Designing a minibinder for a TfoX N-terminal domain

Let's begin with a proline. It sat in the last helix of our target, a TfoX N-terminal domain-containing protein from Mobilicoccus, and offered a small nonpolar ring among polar and charged neighbors. Our binder was a helical miniprotein of 75 residues. Every structure and outcome here was computed, and none was measured.

The target sequence, possibly one domain of the protein: MDTHDLFDRMASELAASGVVEETVDGARTLQVDGIPFARLAEGGAQVLLPEGSPARDEALALPSVTGTSGDWVALTDRDVSAWPTLLEQALAGVRR

The starting binder: SDREARRRTFRMRLGPPLDTAYRQLRFTYDIAEDYLAERAAAGEADDDDEDYRYYREIAVEYAREMERVRREMAA

That proline was the target's Pro84, and the binder's second helix lay across it with Gln24 and Phe27. Binder Arg23, Asp34 and Asp51 formed salt bridges nearby, while Phe10, in the first helix, rested against target Glu58, Leu62, Thr85 and Leu86. Each variant was compared with the best design so far, initially this one.

1. Arg3Lys was predicted to be neutral for binding. Near the start of the binder's first helix, arginine had only grazed target Pro63, and lysine made no lasting contact. The positive charge was retained and little was given up. The starting design stayed.

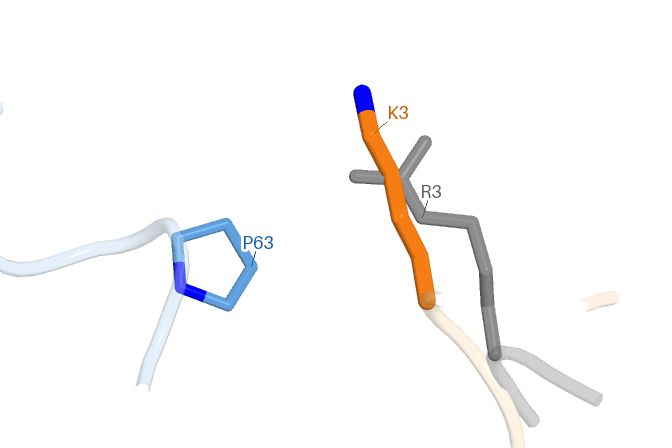
Arg3Lys near target Pro63, with the old side chain in gray, the new one in orange and the target's residues in blue. The close-ups each come from a single predicted structure, whose polar contacts are dashed; a bond that most other predictions lack is treated as absent in the text.

2. The Phe27His variant was dropped, with far weaker predicted binding. From the binder's second helix, phenylalanine had pressed against target Leu6, Arg9, Met10, Glu13 and Pro84. With histidine, no reliable binding arrangement emerged. This patch combined hydrophobic side chains with the nonpolar stems of charged ones, so a smaller, more polar ring was probably a poor cover for it.

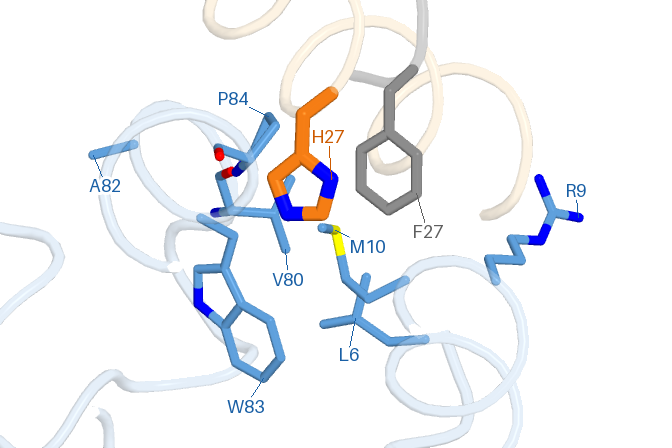
Phe27His laid onto the earlier design's pose, with target Leu6, Arg9, Met10, Val80, Ala82, Trp83 and Pro84.

3. For Leu14Thr, the computed effect on binding was about nil. Leucine, in the binder's first helix, had leaned on target Thr85 and Gln89. The shorter threonine held no steady contact, while binder Tyr55 settled against target Val80. Either the leucine contributed little or the new contact compensated, and Leu14 was retained.

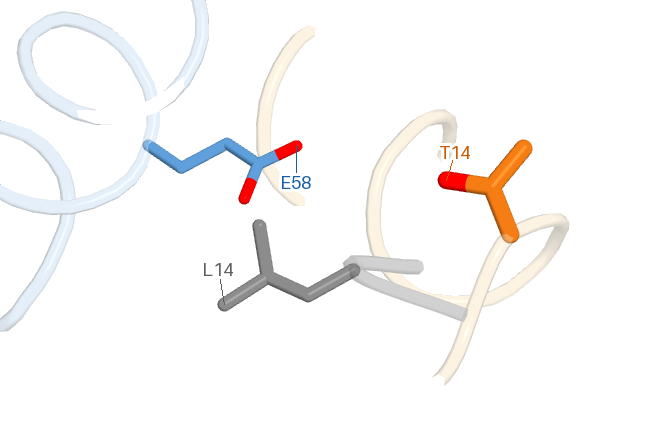
Leu14Thr near target Glu58, with the old binder laid onto the new pose.

4. With Arg23Met applied, predicted binding fell sharply. This arginine in the binder's second helix had formed salt bridges with target Glu13 and Glu88, and the methionine variant could not be placed with confidence. Methionine is long and flexible too, but uncharged, which suggested that these glutamates needed a positive partner. Arginine stayed.

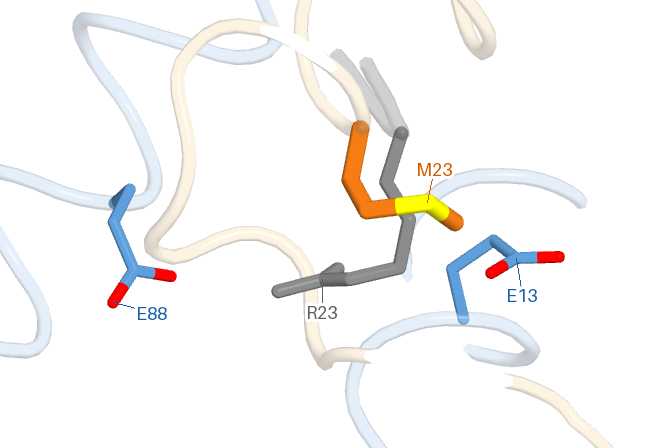
Arg23Met with target Glu13 and Glu88.

5. Arg3Ile was likely neutral for binding, by the prediction. Back in the binder's first helix, isoleucine gave up arginine's faint touch on target Pro63, as lysine had. Since charged and hydrophobic replacements fared alike, this position seemed to matter little in the starting pose. Neither was adopted.

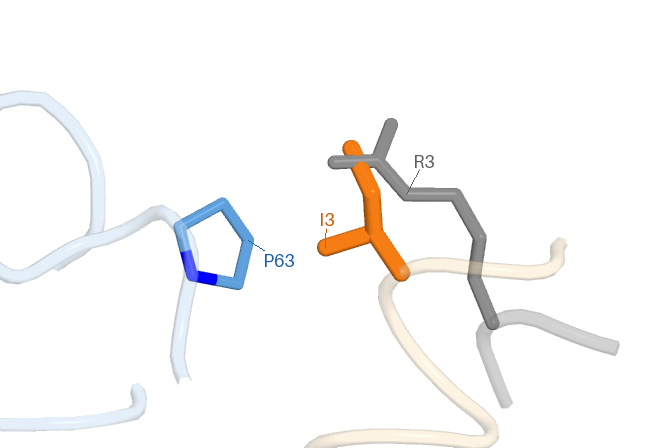
Arg3Ile near target Pro63.

6. The Ile58Ala variant was expected to bind far worse, and was discarded. Isoleucine, in the binder's third helix, had only brushed target Ser81, yet with alanine there was no dependable model of the complex. So faint a contact hardly explained the loss. Perhaps the larger side chain supported the binder's own helical packing.

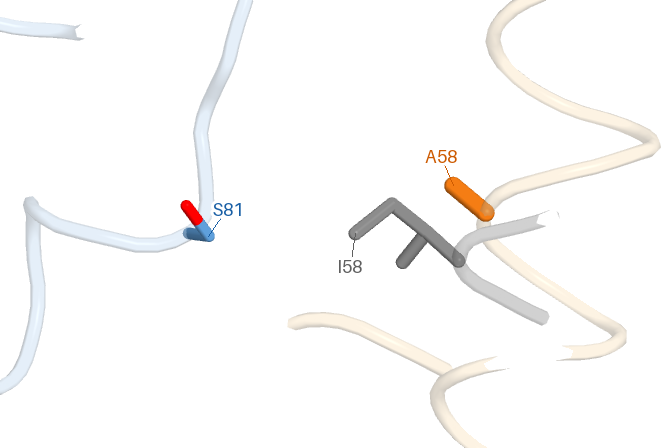
Ile58Ala near target Ser81.

7. The calculation showed essentially no effect on binding for Arg11His. Both side chains just reached target Thr85 from the binder's first helix. With no salt bridge at stake, arginine's length and charge were apparently dispensable, but histidine offered no advantage and was left behind.

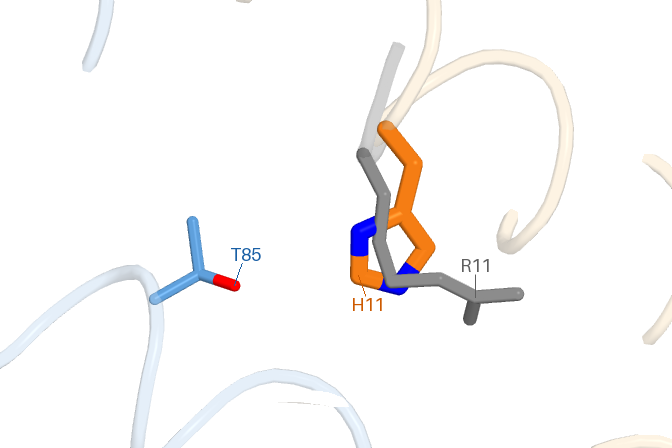
Arg11His near target Thr85.

8. With Gln24Leu in place, modelled binding was maintained. Glutamine, in the binder's second helix, had rested on target Pro84, Thr85 and Glu88 and hydrogen-bonded to the latter two. Leucine cannot make those bonds, and in a shifted pose it lay against target Leu14, Pro84, Leu87 and Glu88. The binder's own Leu14 reached Pro84 and Glu88, and its Thr20 hydrogen-bonded to target Ser17. Meanwhile, binder Phe27 left Pro84, and Asp51 lost its salt bridge to target Arg78. The gains and losses seemed to cancel, and we still had the starting design.

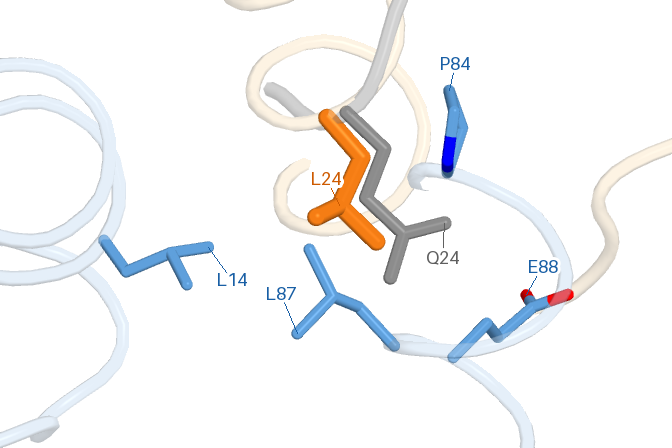
Gln24Leu with target Leu14, Pro84, Leu87 and Glu88, the old binder laid onto the new pose.

9. Tyr29Thr was predicted to be detrimental to binding. This tyrosine in the binder's second helix had no stable contact with the target, but the threonine variant's placement became uncertain. The contacts offered no explanation. Threonine is smaller and less suited to helices, so it may have unsettled the binder itself. Tyrosine was kept.

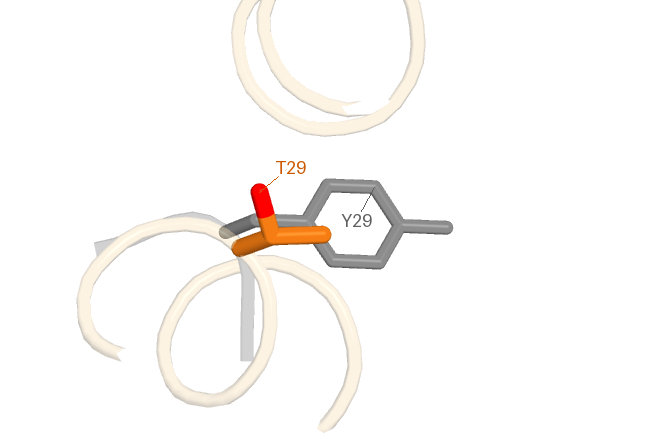
Tyr29Thr, with no target residue close enough to be drawn.

10. The Tyr55His variant was also set aside, as its predicted binding was weaker. From the binder's third helix, tyrosine had lightly touched target Val80, and histidine yielded no trustworthy pose. The larger ring may have suited that nonpolar neighbor or braced the binder, though such a marginal contact left the cause open.

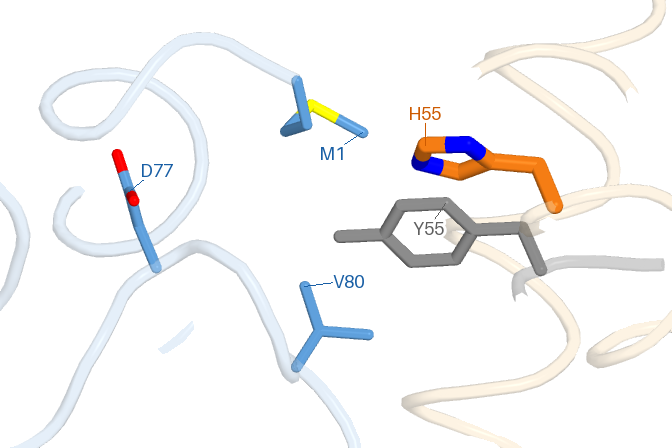
Tyr55His with target Met1, Asp77 and Val80.

11. For Pro16Phe, the computed effect on binding was strongly favorable. Proline, in the loop between the binder's first two helices, had made no steady contact, whereas phenylalanine lay against target Glu88 and Gln89. The pose moved as well. Binder Ala5 met target Pro63, Arg8 met Leu62 and Thr9 met Thr85, while Phe10 lost Leu62. The ring may have helped by covering the nonpolar stems of its new neighbors, or removing proline may have let the loop and first helix resettle. This became the best design so far.

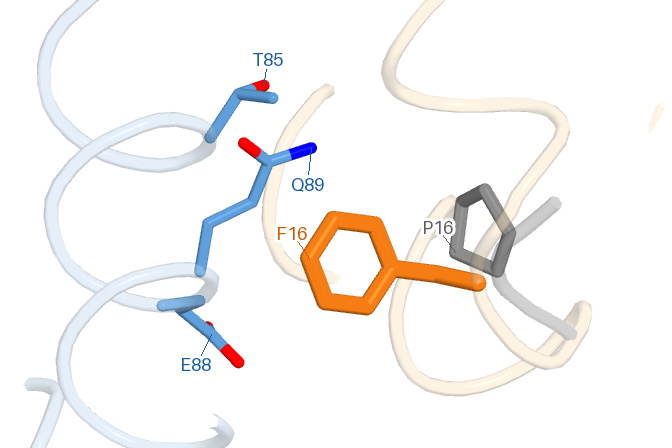
Pro16Phe with target Thr85, Glu88 and Gln89.

12. With Tyr62Phe added to that design, predicted binding held about level. In the binder's third helix, removing the hydroxyl turned a glancing touch on target Ser81 into closer packing, but binder Ile31 and Tyr55 both lost contact with target Val80. The hydroxyl seemed unnecessary, and removing it brought no clear gain, so Tyr62 remained.

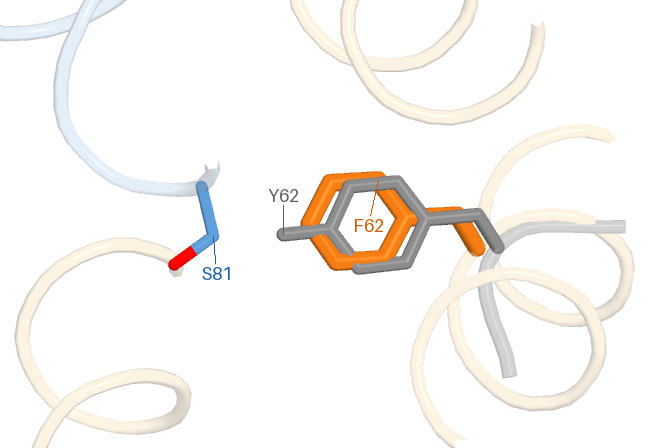
Tyr62Phe near target Ser81.

13. Phe16Leu was predicted to be beneficial for binding. At this binder loop position, phenylalanine's packing on target Glu88 and Gln89 gave way to leucine's light touch on Thr85 and Gln89. The pose shifted again, and the contacts gained by binder Ala5, Arg8 and Thr9 disappeared. Instead, Arg3 rested on target Pro63, Arg7 formed a salt bridge with Asp79, and Phe10 lay against Glu58. Notice that the design improved while position 16 touched less. An aromatic ring was evidently not required, and both gains may have owed more to replacing proline and reseating the first helix. Leu16 was carried forward in the best design so far.

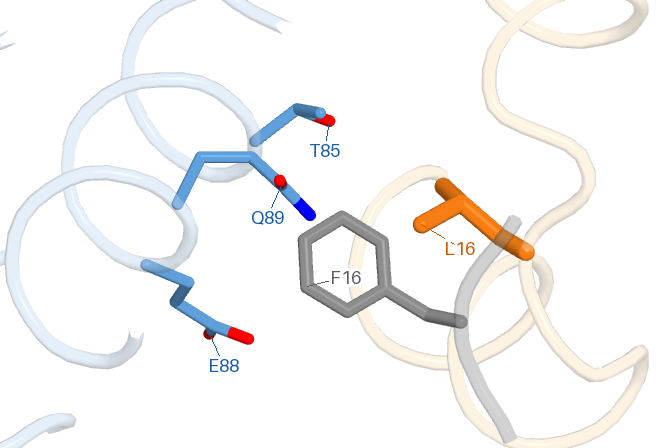
Phe16Leu with target Thr85, Glu88 and Gln89.

14. The Gln24His variant brought neither gain nor loss in predicted binding. Histidine, which can also donate and accept hydrogen bonds, reproduced glutamine's packing on target Pro84, Thr85 and Glu88 and its bonds to the latter two. Elsewhere, binder Phe10 traded target Glu58 and Leu86 for Ala82, and Arg7 lost its bridge to Asp79, so that bridge did not look essential. Gln24 stayed in the second helix.

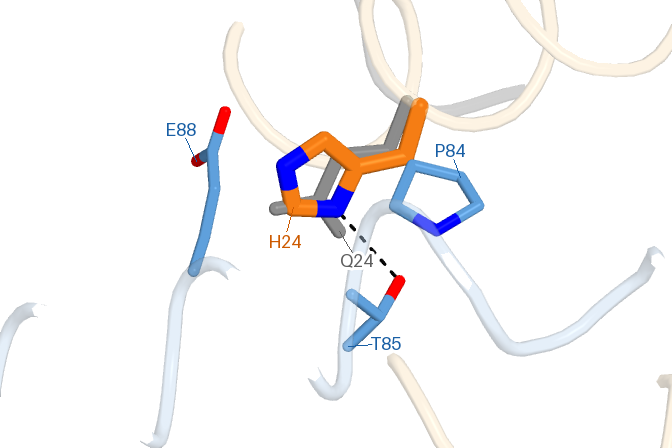
Gln24His with target Pro84, Thr85 and Glu88.

15. Asp30Gln had no appreciable computed effect on binding. Old and new side chains alike just grazed target Arg9 from the binder's second helix. Aspartate had formed no salt bridge there, which probably explained why its charge was not missed. The substitution was not kept.

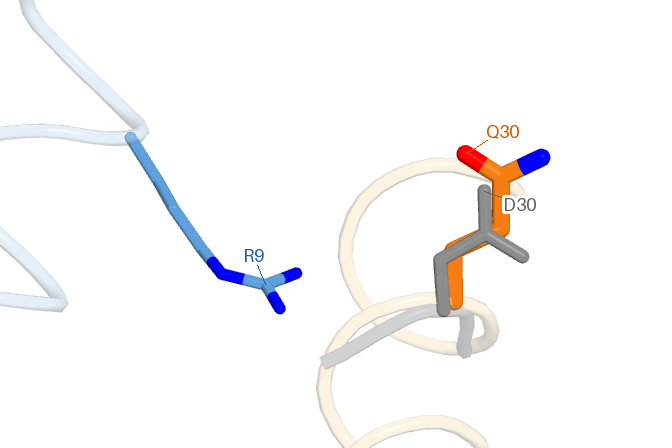
Asp30Gln near target Arg9.

16. With Glu50Asp applied, binding was expected to remain about the same. Glutamate, in the binder's third helix, had been in marginal contact with target Arg78, and the shorter aspartate lost that touch. It was neighboring Asp51 that supplied the salt bridge, so little seemed to depend on position 50. Glutamate was retained.

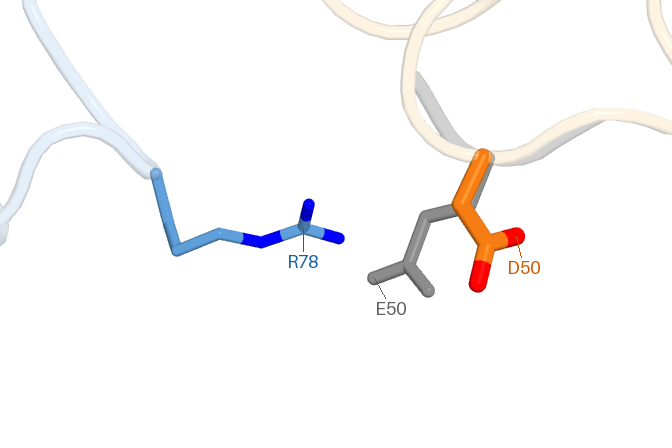
Glu50Asp near target Arg78.

The best design overall came from variant 13 and differed from the start only by Pro16Leu. Its modelled interface was confident, and its predicted binding was far better than the starting design's.

The final binder: SDREARRRTFRMRLGLPLDTAYRQLRFTYDIAEDYLAERAAAGEADDDDEDYRYYREIAVEYAREMERVRREMAA

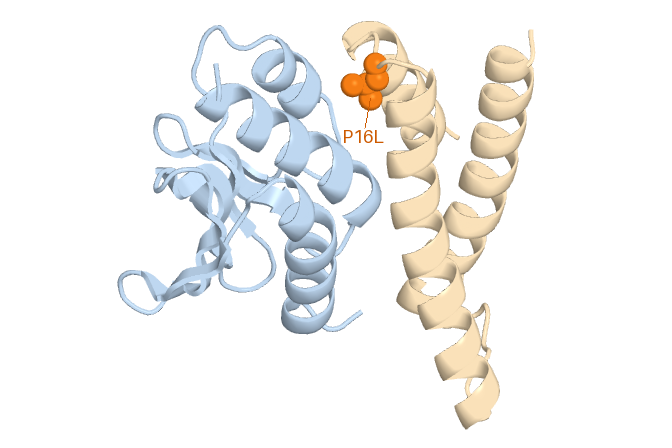
The final complex, with the target in pale blue, the binder in pale orange and the side chain that differs from the start as orange spheres.

So what did this target want? The predictions favored a large nonpolar ring at binder position 27, covering target Arg9, Met10, Glu13 and Pro84, and a positive side chain at 23, paired in the final model with target Glu88. At loop position 16 they preferred leucine to phenylalanine, and either to proline. Position 24, beside target Pro84, accepted hydrogen-bonding glutamine or histidine, and even leucine with a change of pose.

Other contacts supported the final model, though their binder residues were never substituted. Phe10 filled the patch around target Ala59, Leu62 and Leu86, Asp34 and Asp51 paired with target Arg9 and Arg78, and Tyr54 hydrogen-bonded to target Asp79 and the backbone of Val80 and Ser81. Binder positions 3, 11, 14, 30, 50 and 62 tolerated the changes tried. The predictions argued against histidine at 27, removing the charge at 23, and shrinking Tyr29, Tyr55 or Ile58, even though these last residues made little or no contact with the target.